A proline in a loop beside two helical stretches was the landmark of the binding site on this target, a YdhG-like domain-containing protein from Bacilli. The binder was a nanobody.

Target sequence: MTKAITTVDQYIAAAPAERQATLKKVRQTIKAVLPEAVEKISYQMPTYHQGETIVHFACAKQHLGFYPTPSAITAFQEDLQPYKTSKGAVQFPFAQPIPYELIAVMTAWRLAEVKNKHA

Starting nanobody: QVQLQESGGGLVQAGGSLRLSCAASGYTSGITITAWYRQAPGKEREFVAAISTDGGTDYADSVKGRFTISRDNAKNTVYLQMNSLKPEDTAVYYCAAIVELSSRFKLYWGQGTQVTVSS

Backbone model:
Amino acid sequence: MTKAITTVDQYIAAAPAERQATLKKVRQTIKAVLPEAVEKISYQMPTYHQGETIVHFACAKQHLGFYPTPSAITAFQEDLQPYKTSKGAVQFPFAQPIPYELIAVMTAWRLAEVKNKHA
Amino acid sequence: QVQLQESGGGLVQAGGSLRLSCAASGYTSGITITAWYRQAPGKEREFVAAISTDGGTDYADSVKGRFTISRDNAKNTVYLQMNSLKPEDTAVYYCAAIVELSSRFKLYWGQGTQVTVSS
Repeated sequence: MTKAITTVDQYIAAAPAERQATLKKVRQTIKAVLPEAVEKISYQMPTYHQGETIVHFACAKQHLGFYPTPSAITAFQEDLQPYKTSKGAVQFPFAQPIPYELIAVMTAWRLAEVKNKHA
Repeated sequence: QVQLQESGGGLVQAGGSLRLSCAASGYTSGITITAWYRQAPGKEREFVAAISTDGGTDYADSVKGRFTISRDNAKNTVYLQMNSLKPEDTAVYYCAAIVELSSRFKLYWGQGTQVTVSS
């Protein structure tokens, strides 16, 4: 059986070599926005939790999957028009520049949403 | 609508210290996170440290124990205290801030300040 991935370090190390630099930069982008969040693996994905789950990301074969929840997908739909989206996820193709600034502001938006729930 | 001005860079010998300042002006009440990044010649910009409005901090592994980020709300200024400097810390240091305005989030960058650590 394949050994379970339980840390984001392990997740990135298990990803294809050509993707690892991108995944590290996505990780750094999210961590810079969420200095207080717990970084863990949930649903077999890097996950950032502060009060509740804020965001996940995943390395798919040809794209970065970003999971900022349905409310963020709705709130950013104009900025997300170039990308394939679903109810709670967006695909950022590796063949194109990863929009690190968009990831950062969507993550910040999610933290603000969560904080407003608990205010 | 937010301007960020870094200062405090310069030339210092290995083992020395510098304190960088990031002074924010304009719509500073919307700042939610402030971070330091750095970029050495020929390298990608990398995360150094971040501080949230709640005082939470995070650091890159390469600077933990040597660098301290802090904030003076009265001056709208974030500091990076850099101790035990190494030649590998040589880079242009950039301040970045995520600002909330009318439920939208935007990332702002300063112009950068050069830090050079001689051996």

Residues were numbered sequentially along each chain, without an antibody numbering scheme. All structures were predicted and all outcomes came from a computed interface score, with nothing confirmed by experiment.

In the starting model, the nanobody's first two binding loops, CDR1 and CDR2, gathered around that proline, Pro35, and nearby target residues. CDR3 lay along the target helix running from Glu101 to Ala112, while the framework reached the target's Lys25, Gln28 and Ala32.

## Mutant 1: A50Y

The CDR2 mutation A50Y was far inferior to the starting design by the score. Ala50 had rested against the target's Ala32, and with tyrosine no reliable complex was predicted. Two alanines in contact leave little room, so the ring probably did not fit.

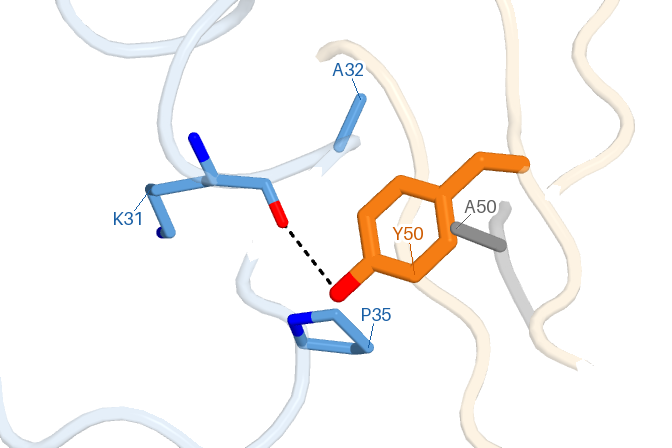
A50Y beside target Lys31, Ala32 and Pro35, with the old side chain gray, the new one orange and target residues blue. Throughout, dashed lines are the polar contacts of just the one model drawn; only those that persist from model to model count as bonds in the text.

## Mutant 2: T57S and I98V

Pairing T57S in CDR2 with I98V in CDR3 gave a far inferior score. Thr57 had only grazed target Pro35, whereas Ile98 had packed against target Val33, Ala104 and Ala108. The mutant could not be placed confidently. Loss of hydrophobic packing at position 98 was a plausible cause, though neither mutation was tested alone.

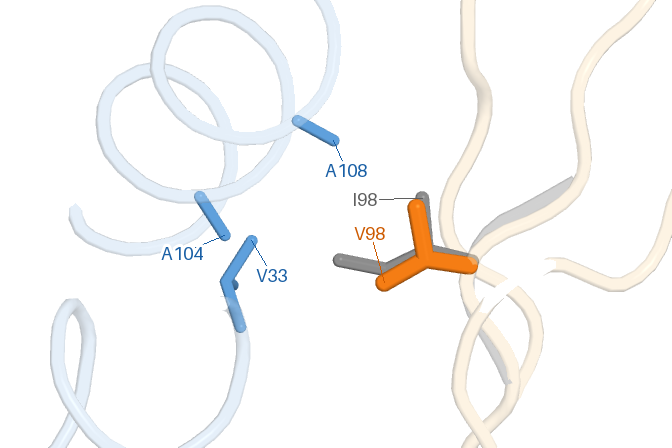
I98V, laid onto the earlier design's pose, with target Val33, Ala104 and Ala108.

## Mutant 3: G56Y

By the score, G56Y in CDR2 was far inferior. The backbone of Gly56 had donated a hydrogen bond to target Glu36, and the mutant had no convincing binding mode. Glycine permits close approaches and backbone angles that tyrosine may have prevented.

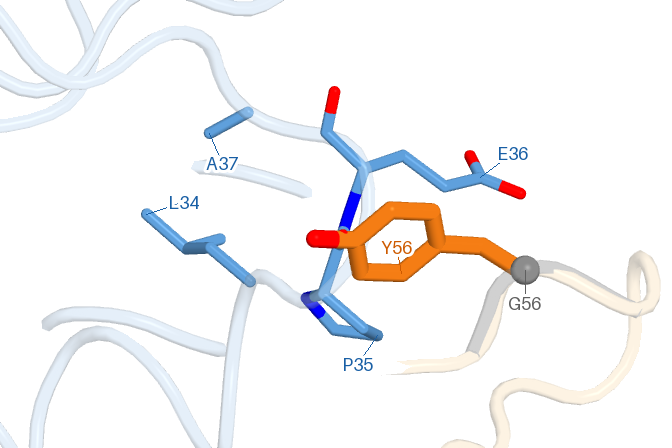
G56Y, laid onto the earlier design's pose, with target Leu34, Pro35, Glu36 and Ala37.

## Mutant 4: S52R and D54R

Two CDR2 arginines, S52R and D54R, made a far inferior design by the score. Ser52 had brushed target Pro35 and Glu36, while Asp54 had sat near Glu36 and formed a salt bridge with target Lys115. No dependable complex emerged. Any attraction to Glu36 was perhaps outweighed by bulk or by repulsion from Lys115.

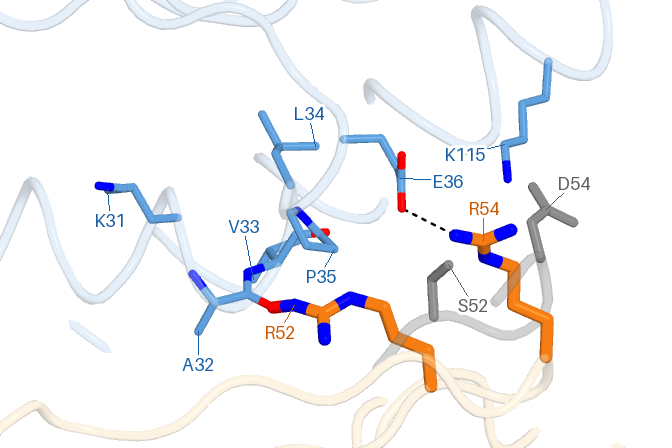
S52R and D54R with target Lys31 through Glu36 and Lys115.

## Mutant 5: D54S and D58T

The CDR2 pair D54S and D58T was superior by the score and replaced the starting nanobody as the best design so far. Ser54 gave up the salt bridge to target Lys115 but offered target Glu36 a hydrogen bond in place of a like charge. Thr58 exchanged a salt bridge with target Lys31 for packing against it, and still touched target Pro35. Together, two neutral side chains thus outscored two salt bridges.

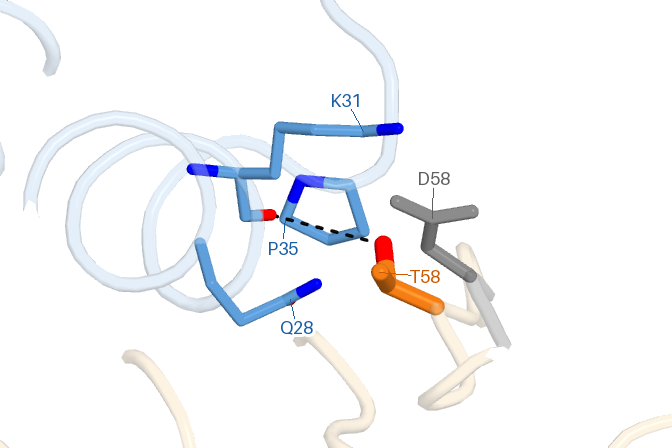
D58T with target Gln28, Lys31 and Pro35.

## Mutant 6: G56L

G56L scored as inferior to mutant 5. Leucine packed against target Pro35 and Glu36, but the hydrogen bonds to Glu36 from the binder's position 56 backbone and Ser54 disappeared, as did Thr58's contact with Pro35. The added side chain apparently displaced CDR2.

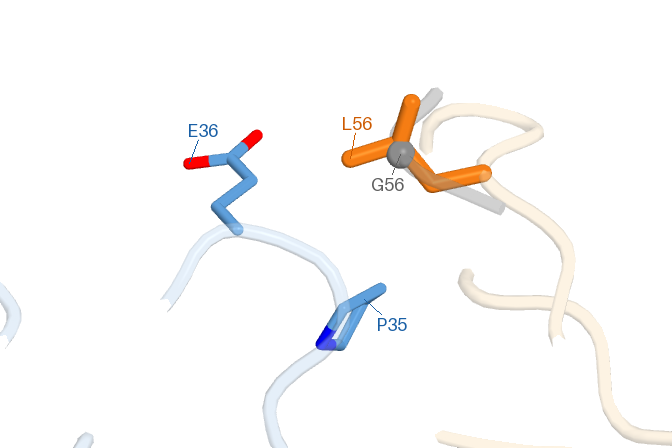
G56L with target Pro35 and Glu36.

## Mutant 7: I33V and E100W

With I33V in CDR1 and E100W in CDR3, the score was far inferior. The binder's Ile33 had lain against target Val33 and Pro35, while its Glu100 had no consistent partner. The predicted arrangement became uncertain, and the contacts did not reveal which mutation was responsible.

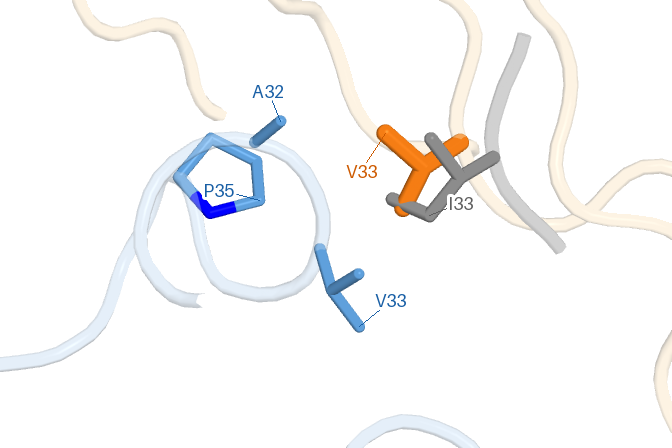
The binder's I33V with target Ala32, Val33 and Pro35.

## Mutant 8: G56K and E100W

G56K combined with E100W was far inferior by the score, and no trustworthy complex was modelled. Lysine might have paired with target Glu36, but it replaced the glycine whose backbone had bonded to that residue. Crowding at position 56 would fit the earlier results, although the tryptophan could also have contributed.

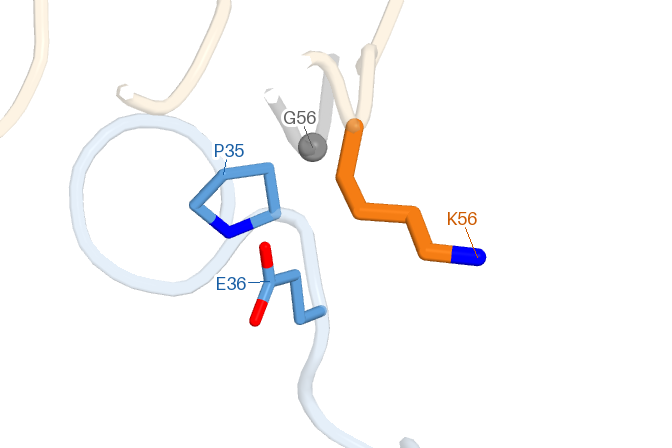
G56K with target Pro35 and Glu36.

## Mutant 9: S103R

The CDR3 mutation S103R earned a superior score and was carried forward. Ser103 had made a backbone hydrogen bond to target Trp109, whereas arginine only skimmed Trp109 and Asn116. These light contacts did not explain the gain.

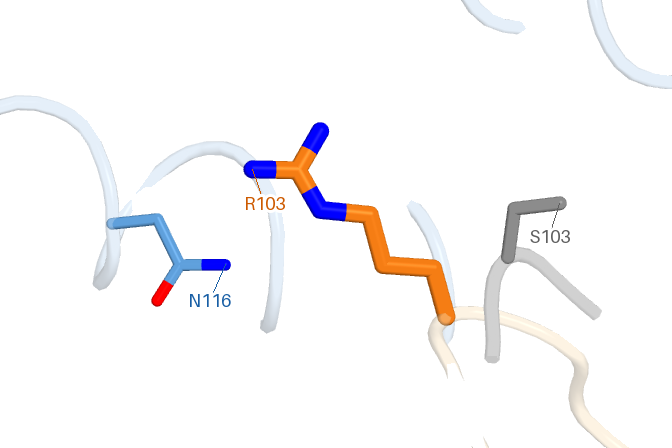
S103R with target Asn116.

## Mutant 10: E100R and L107V

Against mutant 9, the CDR3 pair E100R and L107V was inferior by the score. Arg100 gained a marginal contact with target Ala112, and Val107 touched target Glu101 as leucine had. The shorter valine may have packed less well, but its effect was not separated from the charge reversal.

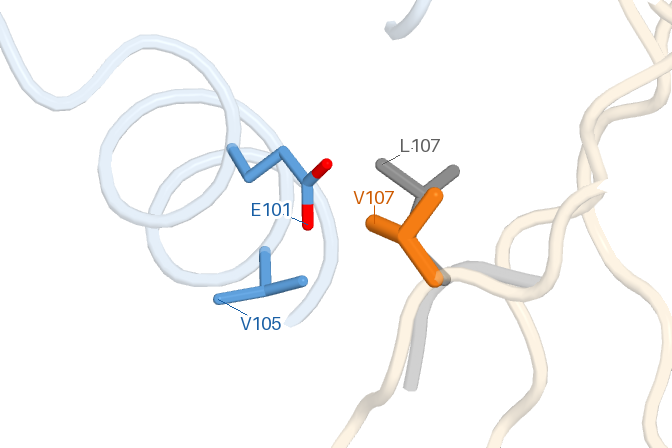
L107V with target Glu101 and Val105.

## Mutant 11: S102G

S102G left the score essentially unchanged and was not kept. Neither serine nor glycine at this CDR3 position made lasting contact with the target, which probably accounted for the tolerance.

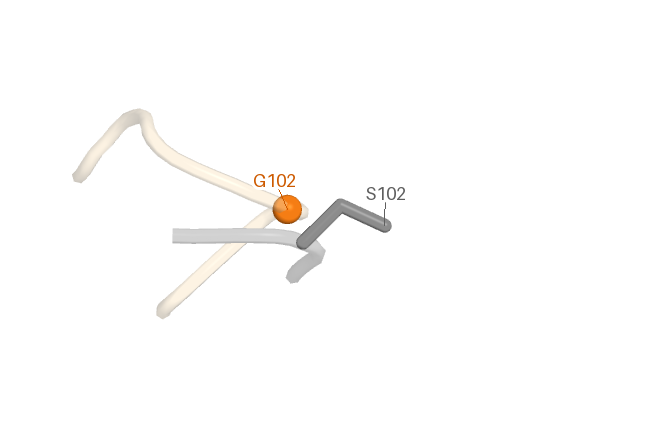
S102G, with no target residue near enough to be drawn.

## Mutant 12: A50F and S52F

Introducing A50F and S52F into CDR2 produced a far inferior score. The small original residues had faced target Ala32, Pro35 and Glu36, and with two rings there the nanobody had no well-defined placement. As with A50Y, crowding was the likely reason.

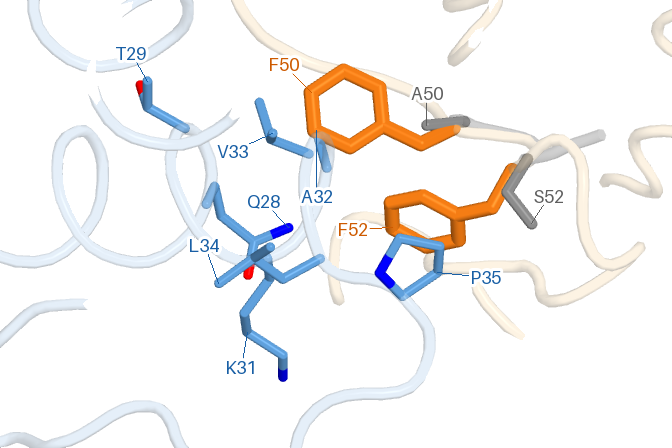
A50F and S52F, laid onto the earlier design's pose, with target Gln28, Thr29 and Lys31 through Pro35.

## Mutant 13: I33N

I33N in CDR1 was level with the best design so far by the score, and isoleucine stayed. Asparagine lost the packing against target Pro35, kept that against target Val33, and hydrogen-bonded to the target backbone at Ala32 and Val33. The polar bonds seemed to offset the lost hydrophobic contact.

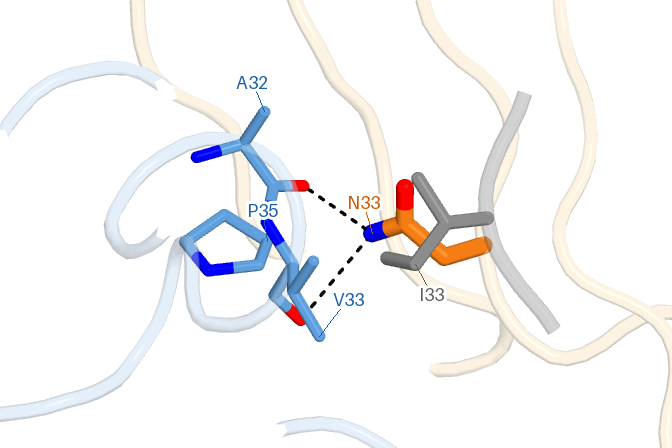
The binder's I33N with target Ala32, Val33 and Pro35.

## Mutant 14: S54D

The reversion S54D made no appreciable difference to the score and was not adopted. Aspartate regained the salt bridge to target Lys115 but traded the hydrogen bond with target Glu36 for a like-charge approach, and the binder's Ile33 lost its packing against target Pro35. This balance suggested that D58T had supplied most of the gain in mutant 5.

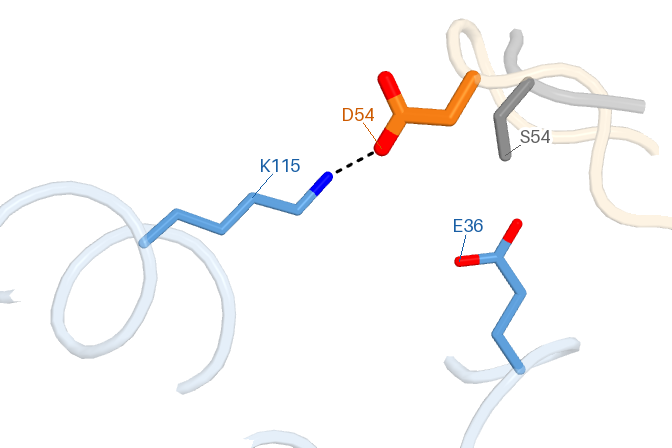
S54D with target Glu36 and Lys115.

## Mutant 15: S52D and S102G

Together, S52D and S102G were inferior by the score. Asp52 packed more closely against target Pro35 than serine had, but brought a negative charge next to target Glu36. The binder also lost Ser54's hydrogen bond to Glu36 and Ile33's contact with Pro35. Since S102G alone had been neutral, repulsion at position 52 was the probable cause.

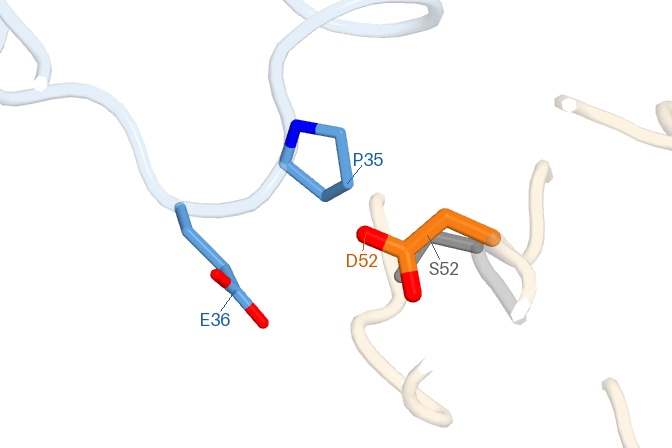
S52D with target Pro35 and Glu36.

## Mutant 16: T58Y and Y59T

The adjacent CDR2 mutations T58Y and Y59T were superior by the score, and both were kept. In the best design so far, Thr58 had packed against target Lys31 and hydrogen-bonded to its backbone. Tyr58 lost that bond but spread across target Gln28, Lys31, Ala32 and Pro35, while position 59 gave up a faint contact with Gln28. The ring's broader coverage plausibly explained the gain, though the mutations were not tested separately.

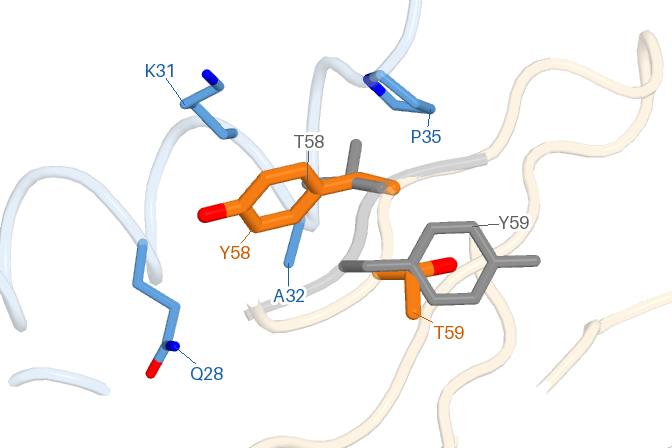
T58Y and Y59T with target Gln28, Lys31, Ala32 and Pro35.

## What the predictions favored

Mutant 16 was the best design overall, far superior to the start by the score, and its interface was predicted with confidence. It differed from the start by D54S, D58Y, Y59T and S103R.

Final nanobody: QVQLQESGGGLVQAGGSLRLSCAASGYTSGITITAWYRQAPGKEREFVAAISTSGGTYTADSVKGRFTISRDNAKNTVYLQMNSLKPEDTAVYYCAAIVELSRRFKLYWGQGTQVTVSS

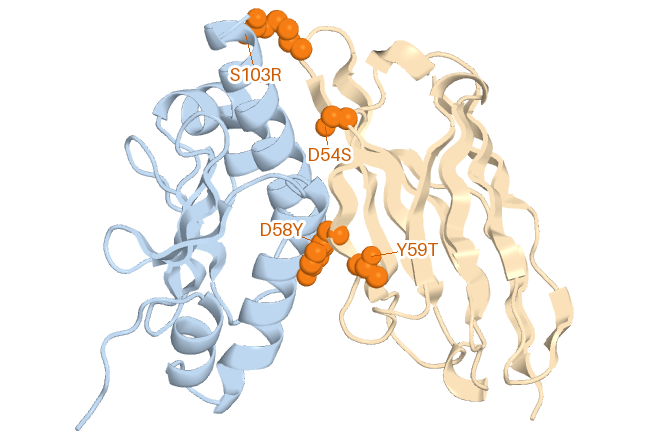
The final complex, with the target pale blue, the binder pale orange and side chains that differ from the start as orange spheres.

The predictions favored a binder that covered both target helices. On one, the binder's hydrophobic Ile98 met Ala104 and Ala108, its Phe105 spanned Val105, Ala108, Trp109 and Ala112, and its Leu107 met Glu101. On the other, the aromatic Phe47 and Tyr58 covered target Gln28 and Ala32, and framework Glu44 paired with target Lys25. Binder position 33 accepted either isoleucine or a hydrogen-bonding asparagine, and position 103 preferred arginine to serine for no evident reason.

Elsewhere around target Ala32, Pro35 and Glu36, the predictions favored small binder residues: alanine at 50, glycine at 56, and serines at 52 and 54, both hydrogen-bonded to Glu36 in the final model. Aspartate was tolerated at 54 but appeared costly at 52. Shortening Ile98 or Leu107 and replacing Glu100 remained suspect, having been tried only in inferior double mutants. The clearest things to avoid were bulky side chains at binder positions 50, 52 and 56.